Engineer: What is the target?

Analyst: A Weeksellaceae protein containing a peptidase S24/S26A/S26B/S26C domain, or possibly just one domain of it. The binder is a nanobody.

Engineer: The target sequence is MIKDKETVFFAKVSGDSLSGIGIFDGNLLVIQKGMLPVENDIIVVFLNDEYYVKKYKPSYKRNSSELKEIRLKSENPAYNDLYADENSEFFYWGLVTSNINIFR

The starting nanobody is EVQLVESGGGQVETGGSLRLSCQASGSISSLDKMAWFRQRPGKEREFVATIRIKDGSTTYGSSVKGRFTISRDNAKSTVYLQMNSLKPEDTAVYYCYAGKKTEISWGQGTQVTVSS

Predicted starting complex, target first:
């Protein structure tokens, strides 16, 4: 059950980098903050002064569960993937759990 | 998971100053970074400032650069935001952020109100 509104917030989509999975400009995303992502989750990040909504593709150090690098995969072939490591201005915000179409 | 508690918010006139504090429930030395974000009325949460724990380097959002200063005190597990030359557009709820890759924490927020 959704315990409370304090762990969920909303963000309006700008652009079309995830149009391949049905997330379009102007849609409203429901974001669960503080939830650890797993591979292929759609996540919201702040990287190099920009917000991105991307598919989470972690890679790990050899024989470890420690993150080496995070690939931020687009679901639109017109856009390149982004990569983040310890030197990036990378801020994980949360996990996209729902997408809301607003018809007005 | 580190818990964060902000304090120091309040009401201040244009041109005034405030100092926000964010105390972590444990040592911050193993974190990648700590940061401040803010949410202005009717707006999305936006980046304000960050300090990298490893080397102390800082980065600021363009709207606050030159006016705000982020700093830390590792011994007190605390990060500060000194806000000078405040403007009405700085009115927002300010949130503390702590991160180690995707292991992150947000504070509950502290209200800053800048009156004209």

Where do they meet?

Analyst: Around a target strand carrying F90, F91, Y92 and W93, with neighbouring strands and loops. Nanobody framework and CDR residues both face it. Numbering is sequential along each chain, without an antibody scheme. Nothing here is measured: all structures and effects on binding are computed.

Engineer: Tell me if A35->P with I104->L in the nanobody compromises predicted binding.

Analyst: Yes, predicted binding is compromised. Originally, A35 in CDR1 touches target F91, and I104 in CDR3 rests against target G34, Y92 and W93. The mutant has no reliable pose, so its contacts are unknown and neither substitution can be singled out.

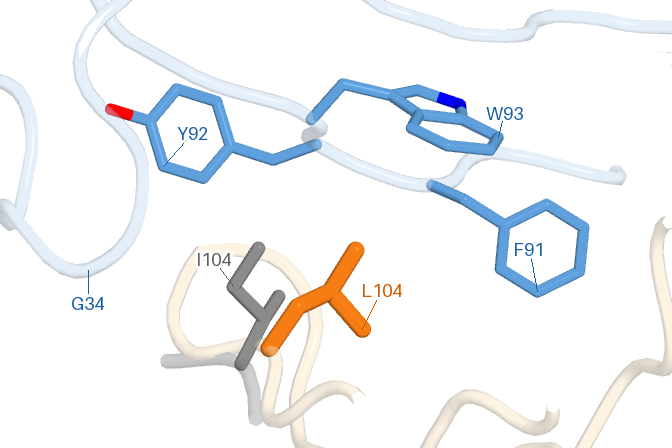
I104->L near target G34, Y92 and W93, with the old side chain gray, the new one orange and target residues blue. The close-ups each come from a single predicted structure, whose polar contacts are dashed; the text follows the consensus of the predictions, so the two can differ.

Engineer: How does T102->P with I104->V change expected affinity?

Analyst: It probably lowers it sharply. T102, in CDR3, lies against target P37, Y56 and Y92. Proline restricts the backbone and might distort the loop, but with both positions changed and no dependable pose, that is conjecture.

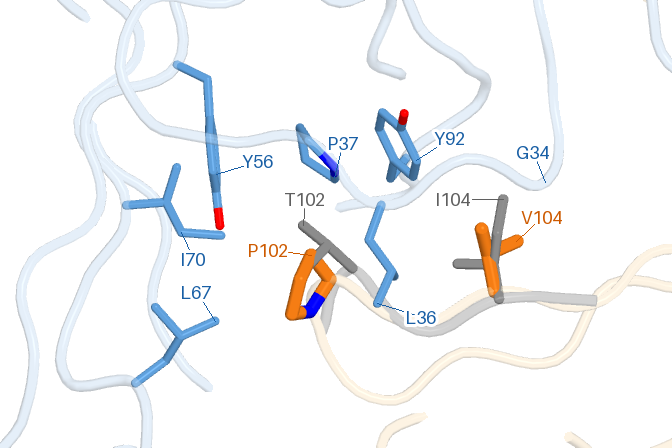
T102->P and I104->V beside target P37, Y56 and Y92.

Engineer: Can you tell me whether Y97->N with E103->S improves or worsens modelled binding?

Analyst: It worsens it greatly in the prediction, leaving the pose uncertain. Both sit in CDR3. Y97 meets target F91 and hydrogen-bonds to the backbone of target Y92, while E103 only grazes target L36. I suspect the lost tyrosine, since asparagine is much shorter.

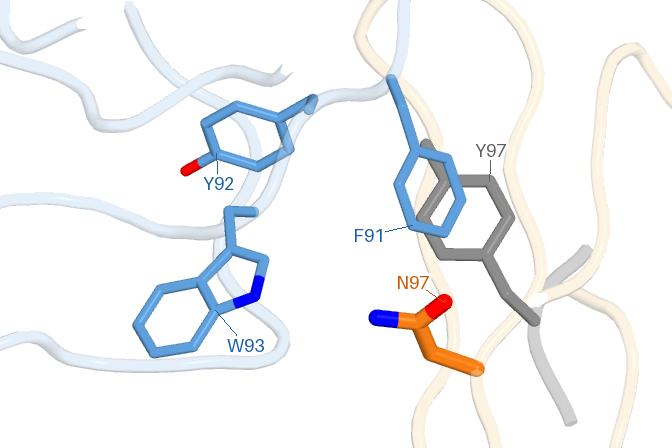
Y97->N by target F91, Y92 and W93.

Engineer: Tell me if the nanobody's K33->W with I104->Y compromises predicted binding.

Analyst: Yes, severely, and no trustworthy pose emerges. Nanobody K33, in CDR1, hydrogen-bonds to the target's F90 backbone and touches F91. The mutant removes that charge and adds bulky rings at both positions, so crowding is one possible cause.

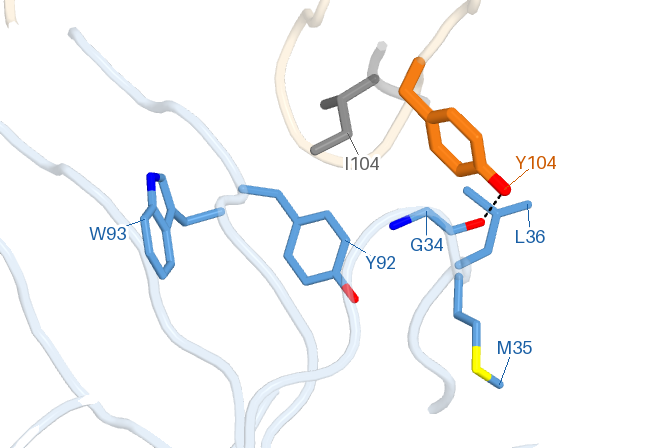
I104->Y near target G34, Y92 and W93.

Engineer: How does I104->L alone change expected affinity?

Analyst: It probably lowers it, again without a settled pose, so this substitution hurts even without A35->P. Leucine matches isoleucine in size but branches farther from the backbone, which suggests that shape matters beside target Y92 and W93.

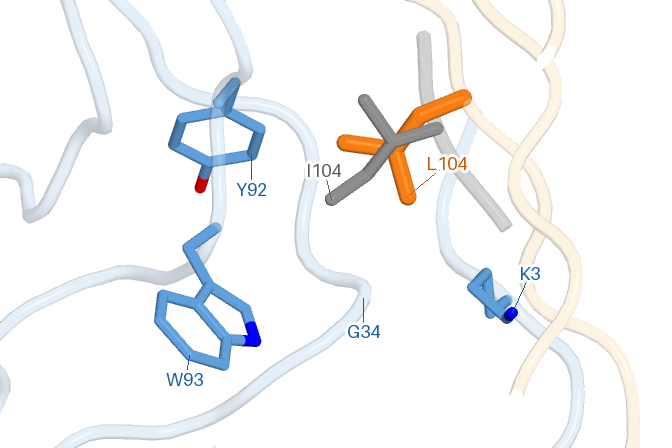
I104->L with target G34, Y92 and W93.

Engineer: Can you tell me whether Y97->F improves or worsens modelled binding?

Analyst: It worsens it markedly, and the model cannot place the nanobody with confidence. Phenylalanine keeps the ring and lacks only the hydroxyl. I infer that the hydrogen bond to the target's Y92 backbone is important.

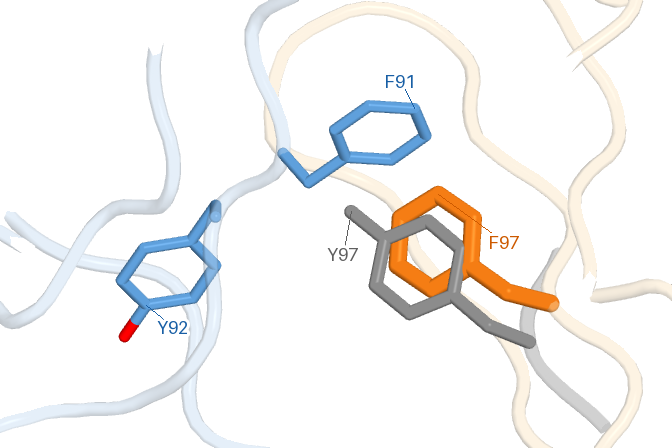
Y97->F beside target F91 and Y92.

Engineer: Tell me if the nanobody's K33->R with Y97->R compromises predicted binding.

Analyst: Yes, heavily, with no credible pose. Position 33 stays positive, whereas position 97 trades its ring for a flexible, charged chain next to target F91. The previous mutant makes position 97 the likelier cause.

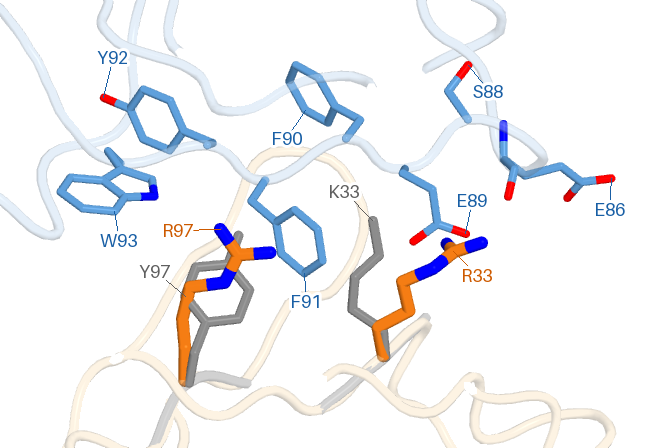
K33->R and Y97->R, laid onto the earlier design's pose, near target F90, F91 and Y92.

Engineer: How does T102->V with I104->V change expected affinity?

Analyst: It probably raises it, and this mutant becomes the running best. V102 keeps threonine's contacts with target P37, Y56 and Y92 and adds F90. The smaller V104 keeps target Y92 but gives up G34 and W93, while nanobody R45 gains target F9. Replacing threonine's hydroxyl with a methyl plausibly suits the aromatic surroundings, though neither valine is isolated.

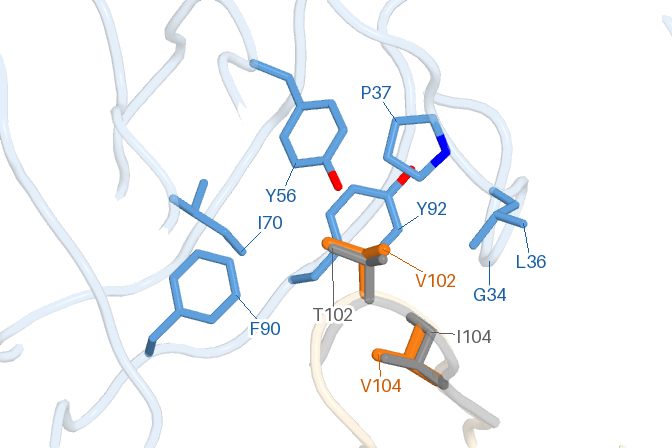
T102->V and I104->V among target P37, Y56, F90 and Y92.

Engineer: With those valines carried forward, can you tell me whether the nanobody's K33->D with T59->A improves or worsens modelled binding?

Analyst: It worsens it substantially, with the pose unresolved. In the running best, nanobody K33 hydrogen-bonds to the backbone at target S88 and F90, and T59 in CDR2 bonds to target E89. Neither new side chain can donate those bonds, and aspartate may be repelled by the acidic loop.

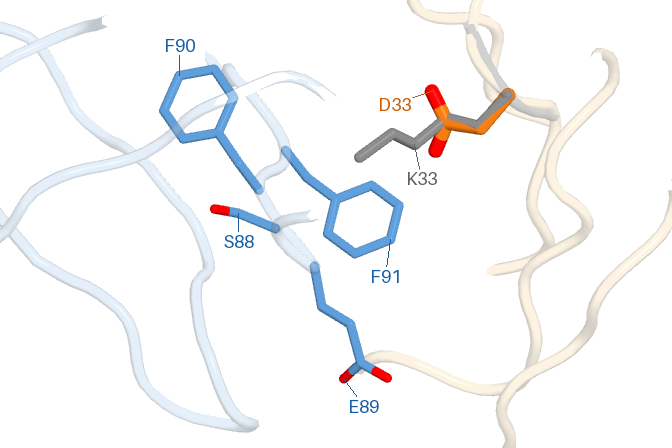
K33->D, laid onto the earlier design's pose, near target S88, E89 and F90.

Engineer: Tell me if the nanobody's K33->V with Y97->L compromises predicted binding.

Analyst: Yes, badly, and no convincing pose appears. Both new side chains are purely hydrocarbon, so neither can hydrogen-bond to the target backbone at S88, F90 or Y92. That may explain the loss, but their shares are unclear.

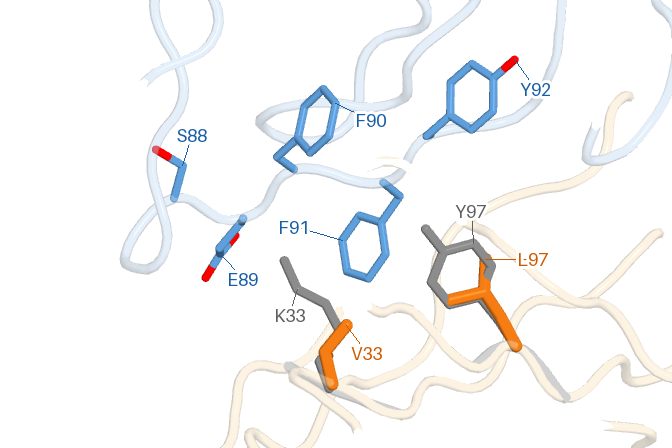
K33->V and Y97->L, laid onto the earlier design's pose, by target S88, F90, F91 and Y92.

Engineer: How does the nanobody's K33->R alone change expected affinity?

Analyst: It probably raises it, giving a new running best. Arginine keeps the bond to the target's S88 backbone and the F91 contact, loses the F90 bond, and now lies along E89. Its broad, positive tip may suit that acidic neighbour. The earlier loss with K33->R therefore probably comes from Y97->R.

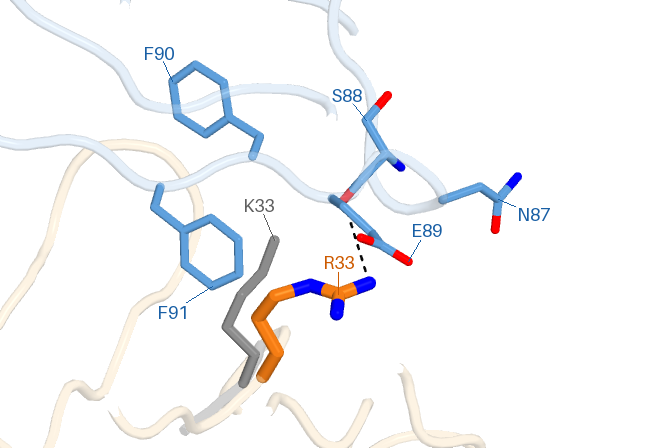
K33->R beside target S88, E89, F90 and F91.

Engineer: Keeping R33, can you tell me whether V102->F with V104->S improves or worsens modelled binding?

Analyst: It worsens it considerably, and the pose becomes unreliable. Phenylalanine may be too large for valine's place among target P37, Y56, F90 and Y92, while serine offers little nonpolar surface to Y92. Either could be responsible.

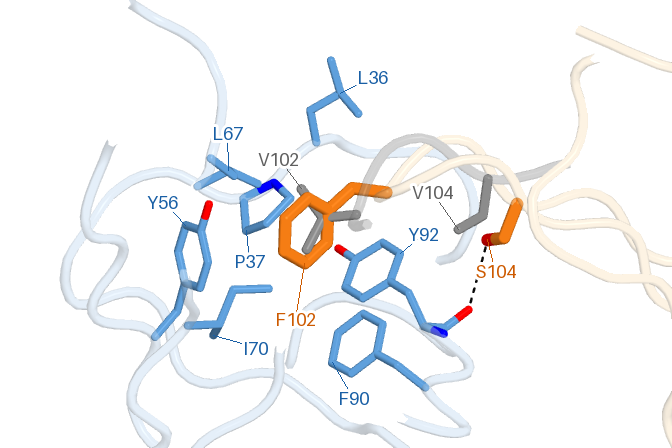
V102->F and V104->S near target P37, Y56, F90 and Y92.

Engineer: Tell me if R33->W with R52->H compromises predicted binding.

Analyst: Yes, it is predicted to weaken. W33 still bonds to the target's S88 backbone and meets E89 and F91. In CDR2, R52 hydrogen-bonds to target N87, whereas H52 merely brushes E86 and N87. That lost bond, or less positive charge by the acidic loop, could account for it.

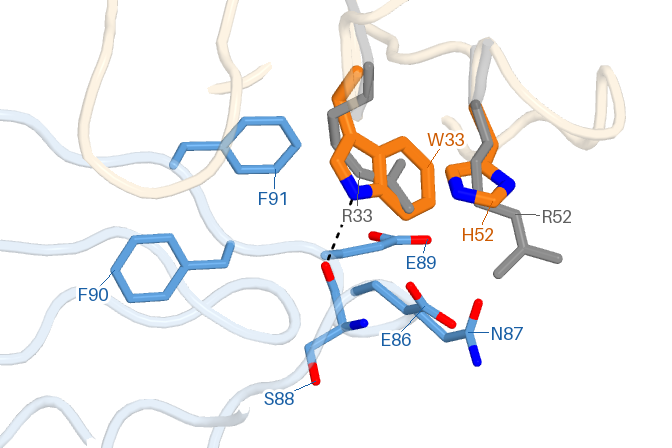
R33->W and R52->H along target E86, N87, S88 and E89.

Engineer: How does Y97->L alone change expected affinity?

Analyst: It probably lowers it steeply. Leucine still touches target F91, but the bond to the Y92 backbone is gone. Nanobody F47 also loses target F91, and K101 loses target E86, hinting that the tyrosine helps seat the wider interface.

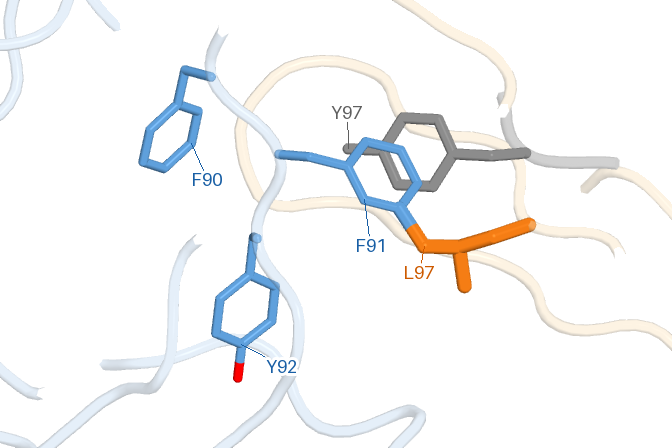
Y97->L beside target F90, F91 and Y92.

Engineer: Can you tell me whether T50->A with Y97->F improves or worsens modelled binding?

Analyst: It worsens it by a wide margin in the prediction. Position 50, in CDR2, and position 97 both retain contact with target F91, but the Y92 backbone bond disappears. Y97->F is costly alone, so the effect of T50->A stays unknown.

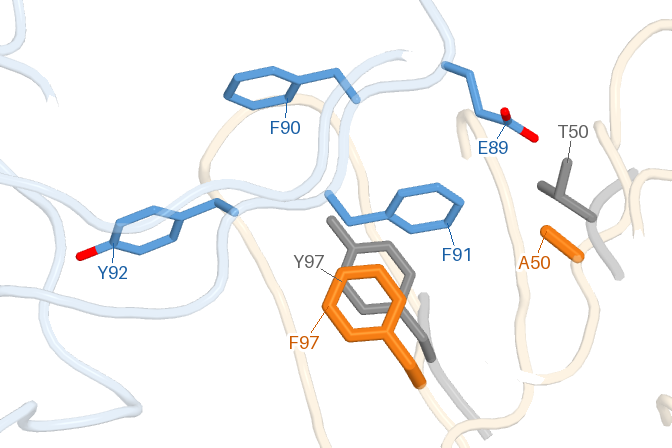
T50->A and Y97->F around target F91 and Y92.

Engineer: Tell me if R52->K with K101->F compromises predicted binding.

Analyst: It doesn't; predicted binding strengthens, and both substitutions are kept. K52 preserves the hydrogen bond to target N87 and also nestles against it. In CDR3, F101 keeps lysine's contacts with target L67 and E86 and adds I70 and D85, plausibly because a ring covers that partly nonpolar patch better. Nanobody D32 now touches target E86, and K100 forms a salt bridge with target E66. The credit cannot be divided between the substitutions.

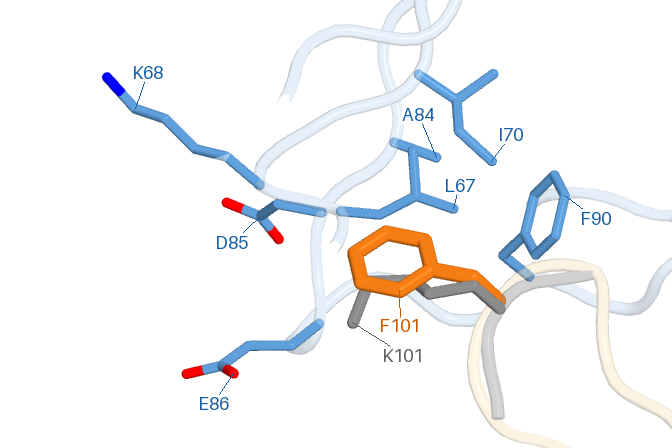
K101->F among target L67, I70, D85 and E86.

Engineer: Which design is best overall?

Analyst: That last mutant, carrying K33->R, R52->K, K101->F, T102->V and I104->V. It is predicted to bind far better than the start, with moderate confidence in its interface. Its sequence is EVQLVESGGGQVETGGSLRLSCQASGSISSLDRMAWFRQRPGKEREFVATIKIKDGSTTYGSSVKGRFTISRDNAKSTVYLQMNSLKPEDTAVYYCYAGKFVEVSWGQGTQVTVSS

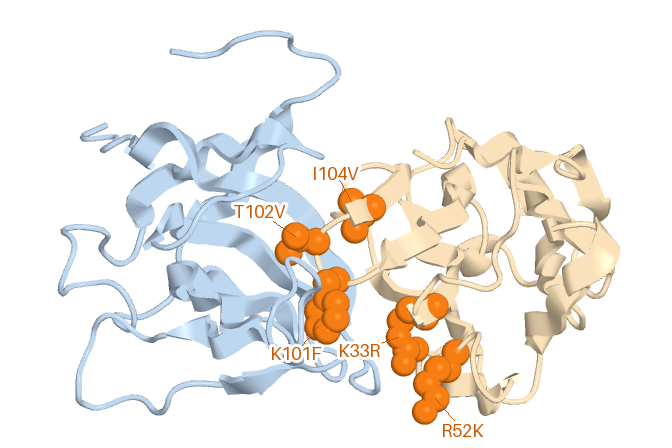
The whole final complex, with the target pale blue, the nanobody pale orange and side chains that differ from the start as orange spheres.

Engineer: So what does this target want from a binder?

Analyst: The predictions favor nonpolar cover for its aromatic strand, together with hydrogen bonds to its backbone. Nanobody Y97 supplies both, and every mutant replacing it fares much worse. A35, F37, F47 and T50 surround target F91, while F37, R45 and W106 meet target W93.

Beside the target's acidic loop, they favor positive hydrogen-bond donors: arginine at nanobody position 33 and lysine at 52, with K54 pairing with target E86 and T59 bonding to target E89. In CDR3, they favor phenylalanine at 101, against target L67 and I70, and compact valines at 102 and 104, against target Y92. The choices at 52, 101, 102 and 104 rest on paired substitutions.

The clearest things to avoid are losing the Y97 hydroxyl and putting leucine at 104. With less certainty, avoid removing the positive charge at 33, histidine at 52, proline or a large ring at 102, and tyrosine or serine at 104.